Interviewer: The binder covers a helical patch and the neighboring strands of an HTH arsR-type domain-containing protein. The target is: MNNSKFQIPNETDIARSVEIFKAFGDQTRYKILSLLFCQTLSVNEIAQEIGISQSAISHQLKILRQSRLVKGTRDGQKIKYSLADEHIITIFEQVKEHIAEN

The starting minibinder is: SEKEFQELWNYVVSEAVELLDALEEGKISQAELYKRANDFIDKIADPELAKKLKKKARKFIEEFLAYAKKEAANQ

Folding the sequences together gives this model.
Amino acid sequence: MNNSKFQIPNETDIARSVEIFKAFGDQTRYKILSLLFCQTLSVNEIAQEIGISQSAISHQLKILRQSRLVKGTRDGQKIKYSLADEHIITIFEQVKEHIAEN
Amino acid sequence: SEKEFQELWNYVVSEAVELLDALEEGKISQAELYKRANDFIDKIADPELAKKLKKKARKFIEEFLAYAKKEAANQ
Repeated sequence: MNNSKFQIPNETDIARSVEIFKAFGDQTRYKILSLLFCQTLSVNEIAQEIGISQSAISHQLKILRQSRLVKGTRDGQKIKYSLADEHIITIFEQVKEHIAEN
Repeated sequence: SEKEFQELWNYVVSEAVELLDALEEGKISQAELYKRANDFIDKIADPELAKKLKKKARKFIEEFLAYAKKEAANQ
């Protein structure tokens, strides 16, 4: 890791970064992300696992999609959700490793 | 059957999510959203089943929009 020089990012990058952390910083959204870590699920499946309404889950997924943490893909009659890419997986792994150190 | 209802409901939820995305993007009005959701339900279900699905879909959409409004107020 090269940390020889860091500067304050431009305002656009700061705003985008903050929105990502805000999306992570909700207990329901974090549970959704945890369920999607190794699998692809529909709204119904996520709602059943977490135990809240499908409308609430759908709204939380919209926030996660807008922050590019989750992607939705139409598979016939259903939309299936997964983590957006490997960067999100890596962030999640680092958080898990960090909390386990203490 | 109950299984058939649940499969159709999950299909309706997926379509409603896409309609809600179009609403947020400014592509359709809220009135158009409800009309398109109802038209879709009429295409996939007989009249009696469609009535149940439309009632459930209206509640789903209303609750979704309530969450969206609450979230916007907190930003």

How do they meet?

Designer: The binder's first and third helices lie against that surface. The structures and binding outcomes here are all computational predictions, and none has been measured.

Interviewer: What does Glu24→Thr/Glu63→Thr do to the binder?

Designer: Glu24, in the first helix, forms a salt bridge with target Lys62 and a hydrogen bond with Gln66. Glu63, in the third, hydrogen-bonds to target Ser55. The pair is predicted to be severely damaging, leaving no reliable binding arrangement. Threonine is shorter and uncharged, but neither mutation can be blamed alone.

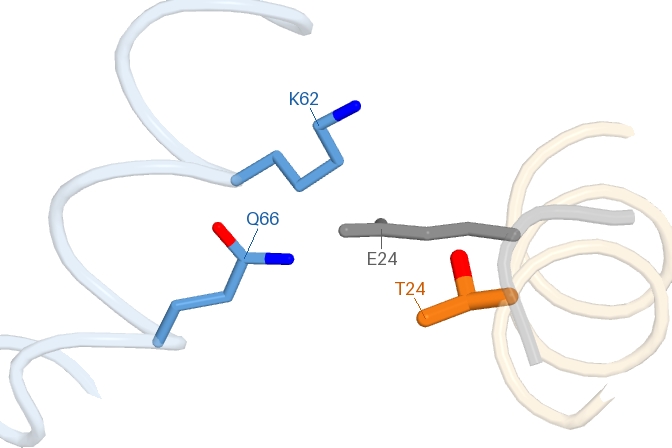
Glu24→Thr, overlaid on the earlier pose near Lys62 and Gln66, with the old side chain gray, the new one orange and target residues blue. Only one of the repeated predictions is pictured each time, with dashes for its possible hydrogen bonds; the text follows the consensus of the predictions, so the two can differ.

Interviewer: And Val13→Ile/Ala68→Pro?

Designer: Val13, in the first helix, rests on target Val43, while Ala68, in the third, grazes His59. Computed binding goes down. Ile13 adds contact with target Gln54, but Pro68 has no stable partner, and binder Tyr67 loses Ser55. Proline may distort the helix, though its effect is not isolated.

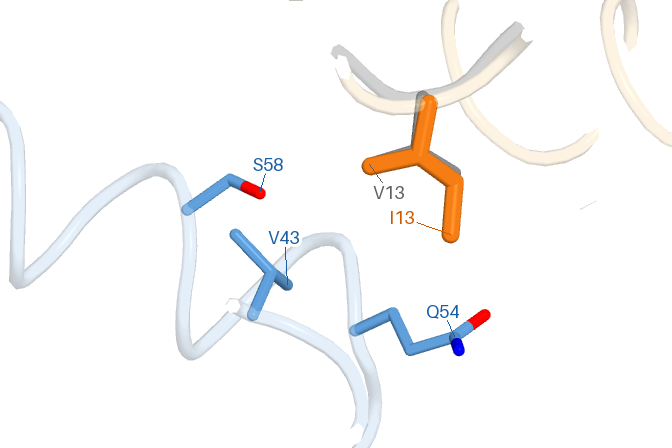
Val13→Ile beside target Val43, Gln54 and Ser58.

Interviewer: What about Phe60→Trp?

Designer: Phe60, in the third helix, lies against target Gln54, Ser55 and Ser58. The calculation strongly disfavors this variant and finds no dependable pose. The larger ring probably does not fit.

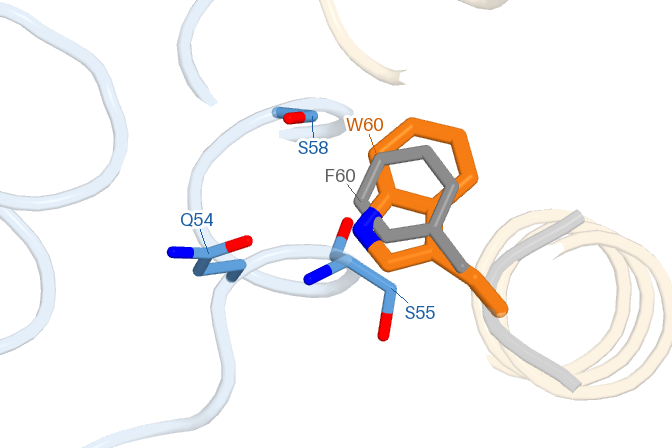
Phe60→Trp with target Gln54, Ser55 and Ser58.

Interviewer: How does Glu24→Asp fare?

Designer: It shortens the acid that meets target Lys62 and Gln66. Predicted binding is improved, making this the running best. Asp24 keeps the salt bridge and packing with Lys62, although the Gln66 bond is absent from this model. A shorter side chain may hold the charge in place with less flexibility to lose.

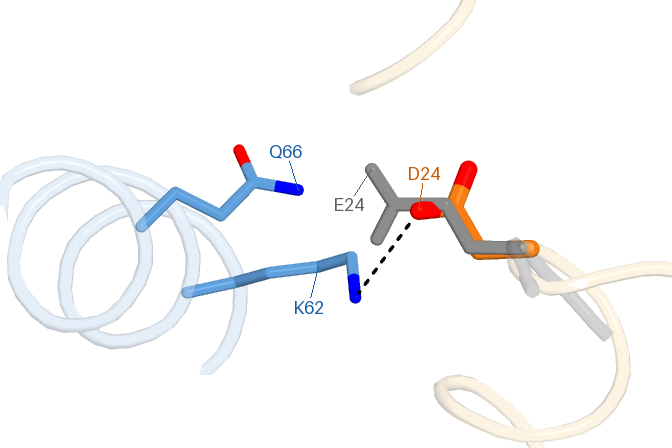
Glu24→Asp near target Lys62 and Gln66.

Interviewer: With Asp24 in place, what of Ser14→Asp/Tyr67→Leu?

Designer: Ser14, in the first helix, touches target Lys78 and Ile79 and hydrogen-bonds to the Ile79 backbone. Tyr67 covers target Ser55, Ala56 and His59. The pair is predicted to be beneficial, and both join the running best. Asp14 keeps serine's contacts, Leu67 retains Ala56 and His59, and binder Asn10 gains a hydrogen bond to target Gln54. An acid may suit the basic surroundings, or leucine may fit more easily; the credit cannot be divided.

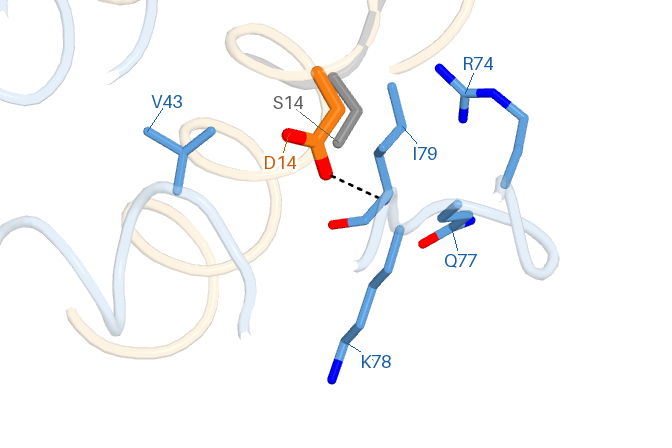
Ser14→Asp among target Val43, Arg74, Gln77, Lys78 and Ile79.

Interviewer: What happens with Asp24→Asn?

Designer: In the running best, Asp24 pairs with target Lys62 and also hydrogen-bonds to Gln66. Computed binding drops sharply. Asn24 only brushes Gln66, and the binder's Asn10 and Glu15 lose their links to target Gln54 and Arg74. Since asparagine is nearly the same shape, the negative charge is probably what matters.

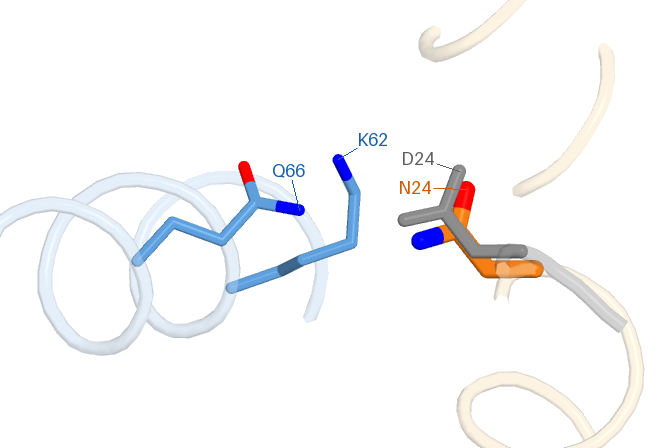
Asp24→Asn near target Lys62 and Gln66.

Interviewer: And Val17→Met?

Designer: Val17, in the first helix, lightly touches target Ser58, Arg65 and Tyr81. The mutation is predicted to be deleterious. Met17 settles on Ser58 and binder Glu71 gains a salt bridge to target Arg29, but Asp14 loses target Lys78. The longer side chain may nudge the helix out of place.

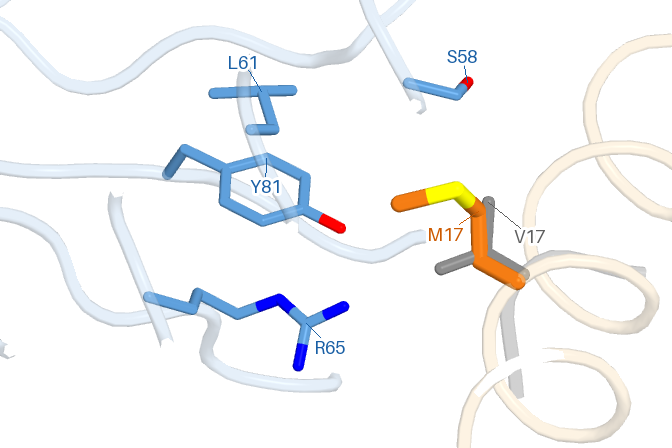
Val17→Met with target Ser58, Leu61, Arg65 and Tyr81.

Interviewer: What does Glu71→Tyr do?

Designer: Glu71, late in the third helix, leans on target His59 and Ile63. Predicted binding is greatly reduced. The binder shifts, with Tyr71 meeting target Arg16 and hydrogen-bonding to Asp85, while Asn10 loses target Asn44 and Gln54. The new contacts apparently do not make up for the displacement.

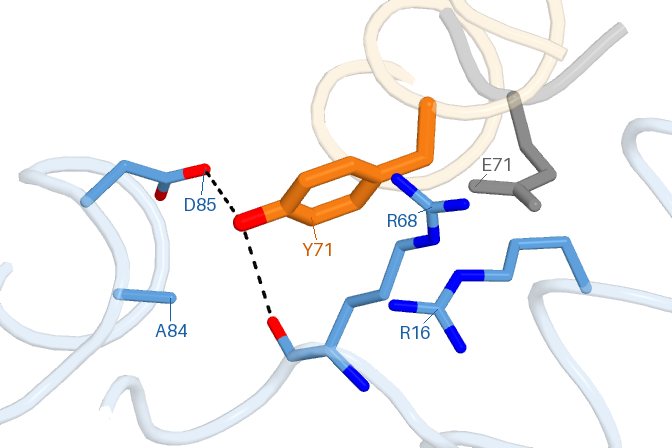
Glu71→Tyr near target Arg16, Arg68 and Asp85, with the old binder overlaid on the new pose.

Interviewer: How about Glu18→Leu?

Designer: Glu18, in the first helix, forms a salt bridge with target Arg74 and touches Ile79. The swap is predicted to be neutral, so the running best stands. Leu18 keeps Ile79 but gives up the bridge, and Asp14 loses target Lys78. Binder Glu15 also pairs with Arg74, which may make this charge dispensable.

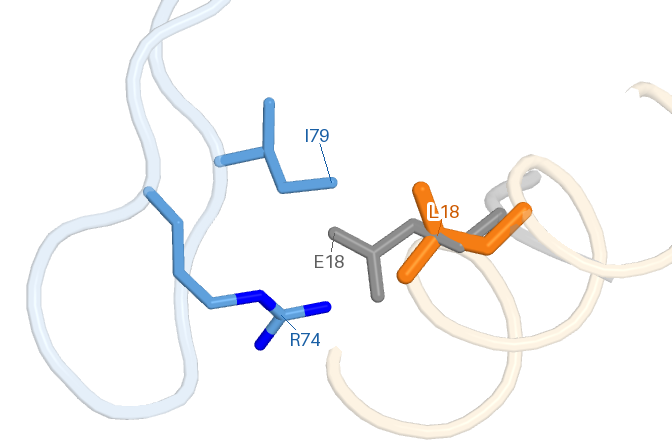
Glu18→Leu beside target Arg74 and Ile79.

Interviewer: And Ala68→His?

Designer: Ala68 makes only glancing contact with target His59. Predicted binding is essentially unchanged, and alanine stays. His68 touches that residue just as lightly, suggesting that it adds little to the interface.

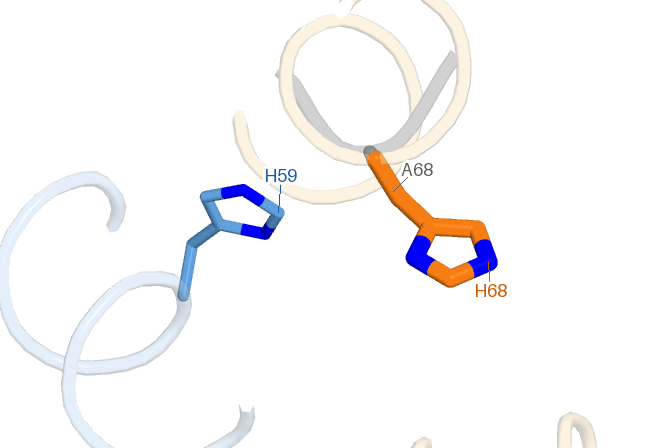
Ala68→His near target His59.

Interviewer: What comes of Val13→Tyr?

Designer: Val13 makes a small hydrophobic contact with target Val43. Tyrosine is heavily disfavored by the calculation. It keeps Val43 and hydrogen-bonds to target Ser58, but Asn10 loses target Asn44 and Gln54, and Asp14 loses its bond to the Ile79 backbone. The ring likely pries the first helix away.

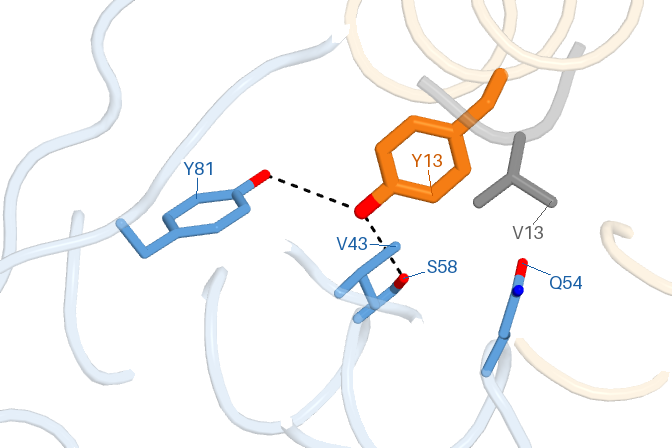
Val13→Tyr among target Val43, Gln54, Ser58 and Tyr81.

Interviewer: And Phe64→Val/Ala68→Ser?

Designer: Phe64, in the third helix, spans target Ser58, His59 and Lys62, with Ala68 at the edge of His59. The combination is predicted to be damaging. Val64 reaches only target Ser55, while Ser68 hydrogen-bonds to Lys62 and binder Tyr11 picks up Lys78. Losing the broad ring is a plausible cause, though the two mutations are not separated.

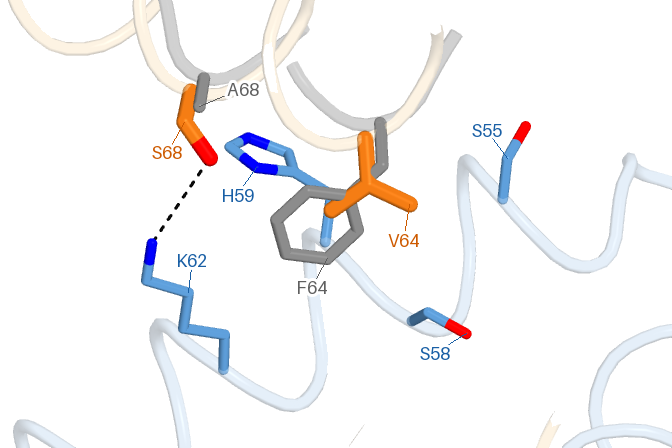
Phe64→Val/Ala68→Ser with target Ser55, Ser58, His59 and Lys62.

Interviewer: What about Glu71→His?

Designer: This replaces the acid lying on target His59 and Ile63. Computed binding falls steeply. The pose moves, bringing His71 against target Arg16 and Arg68, and the binder's Val13, Asp14 and Glu15 lose target Val43, Lys78 and Arg74, respectively. Glutamate may help to favor the original placement.

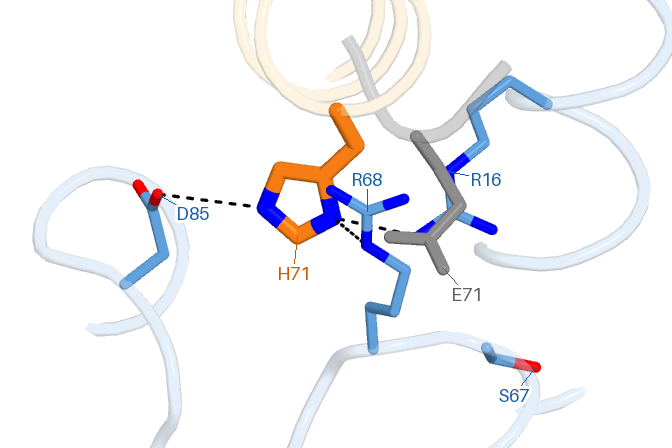
Glu71→His near target Arg16, Arg68 and Asp85, with the old binder overlaid on the new pose.

Interviewer: How does Val17→Met/Phe40→Tyr behave?

Designer: Val17 skims target Ser58, Arg65 and Tyr81, and Phe40, in the second helix, has no consistent target contact. Predicted binding is reduced. Met17 again sits on Ser58, and Tyr40 just reaches target Gln77. Binder Tyr11 gains target Lys78, but Asn10 loses its Gln54 bond. Given its result alone, methionine is the likelier cause.

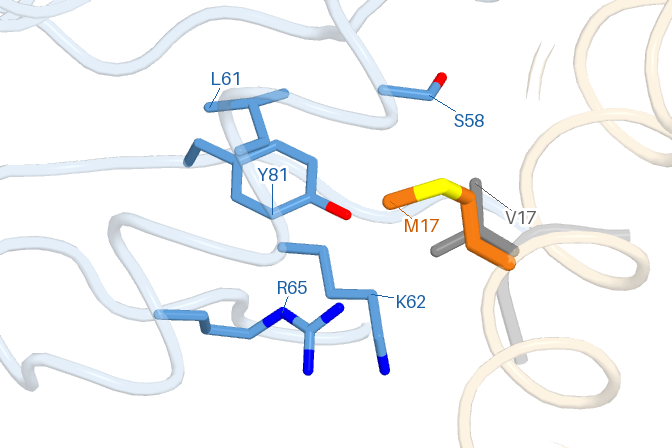
Val17→Met with target Ser58, Leu61, Lys62, Arg65 and Tyr81.

Interviewer: And Asp21→Glu/Ala68→Leu?

Designer: Asp21, in the first helix, forms a salt bridge with target Arg65, and Ala68 grazes His59. The pair is predicted to be highly deleterious. Glu21 keeps the bridge, both new residues press on target Lys62, and Leu68 and Glu71 engage His59. However, Asn10 loses target Asn44 and Gln54, and Val13 loses Val43. Added bulk from either mutation may tilt the binder.

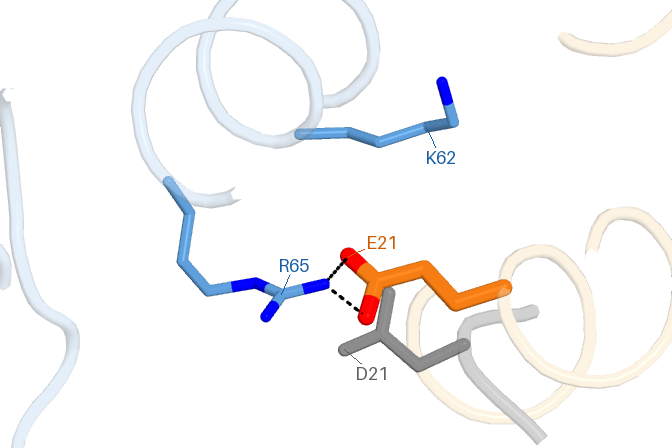
Asp21→Glu beside target Lys62 and Arg65.

Interviewer: What does Glu63→Tyr do?

Designer: Glu63 hydrogen-bonds to target Ser55. Computed binding goes far down. Tyr63 lies against that serine without the bond, and Glu71 loses target His59, although Tyr11 gains Lys78. Packing seems a poor substitute for the polar contact.

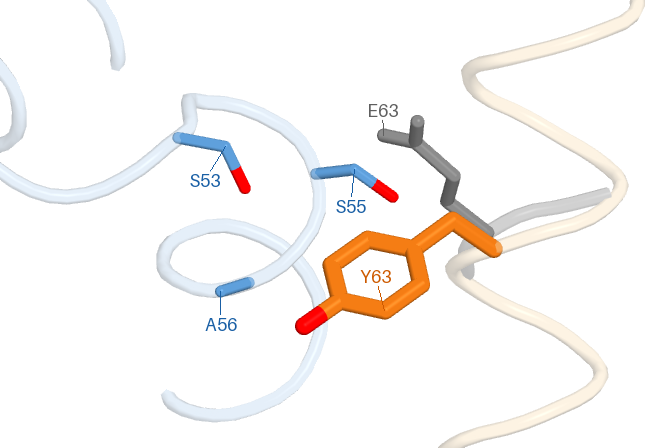
Glu63→Tyr near target Ser53, Ser55 and Ala56.

Interviewer: And Glu18→Leu/Glu71→Tyr together?

Designer: Glu18 meets target Arg74 and Ile79, and Glu71 meets His59 and Ile63. The pair is predicted to be tolerated, without displacing the running best. Leu18 keeps Ile79, and this time Tyr71 stays on His59 and Ile63. So tyrosine can fit here, and the contacts do not explain why it does so with Leu18 but not alone.

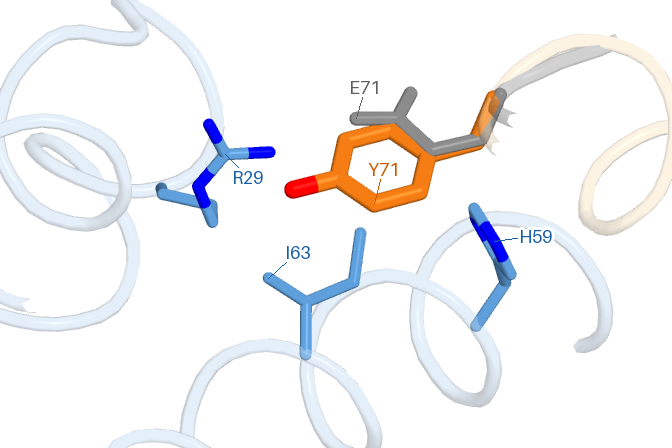
Glu71→Tyr with target Arg29, His59 and Ile63.

Interviewer: What about Phe64→Lys?

Designer: The Phe64 ring covers target Ser58, His59 and Lys62. The mutation is predicted to be very damaging, and no credible pose emerges. Lysine removes the flat packing surface and would put a positive charge near Lys62, and both probably hurt.

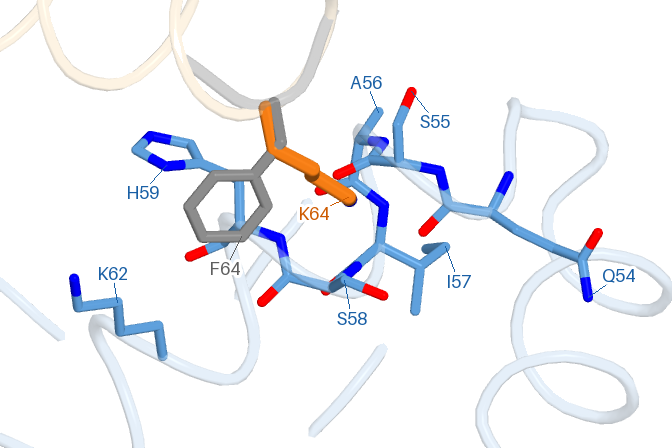
Phe64→Lys, overlaid on the earlier pose near target Ser58, His59 and Lys62.

Interviewer: Which design comes out best overall?

Designer: The one carrying Ser14→Asp/Glu24→Asp/Tyr67→Leu, with a confidently modelled interface and predicted binding far above the start. Its sequence is: SEKEFQELWNYVVDEAVELLDALDEGKISQAELYKRANDFIDKIADPELAKKLKKKARKFIEEFLALAKKEAANQ

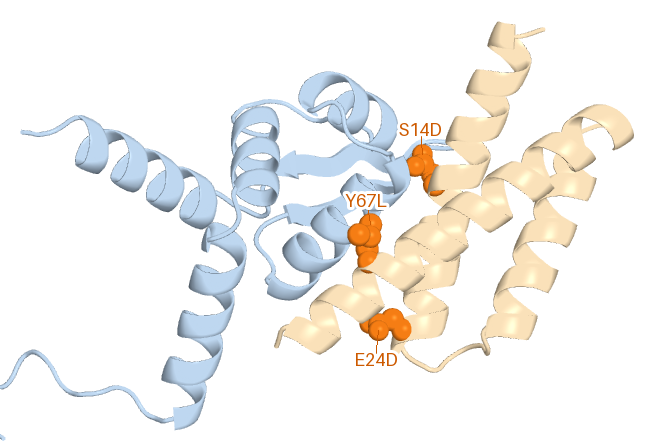
The final complex, with the target pale blue, the binder pale orange and side chains that differ from the start as orange spheres.

Interviewer: What does this target want from a binder?

Designer: On the first helix, the predictions favor acids facing the target's basic residues: Asp24 at Lys62 above all, with Asp21 at Arg65 and Glu15 at Arg74. They favor compact valines at binder positions 13 and 17, and the best design keeps Asn10 on target Asn44 and Gln54 and Asp14 on the Ile79 backbone.

On the third helix, they favor phenylalanines at 60 and 64 against the target's recognition surface from Gln54 to Lys62, and Glu63 bonded to Ser55. Leu67 is favored together with Asp14, and glutamate is the safer choice at 71. Binder position 18 accepts leucine, and 68 accepts histidine.

The calculations argue against neutralizing position 24, putting a positive charge at 64, or adding bulk at 13, 17, 60 or 63. A new local contact often comes with reduced predicted binding when the first helix loses its hold elsewhere.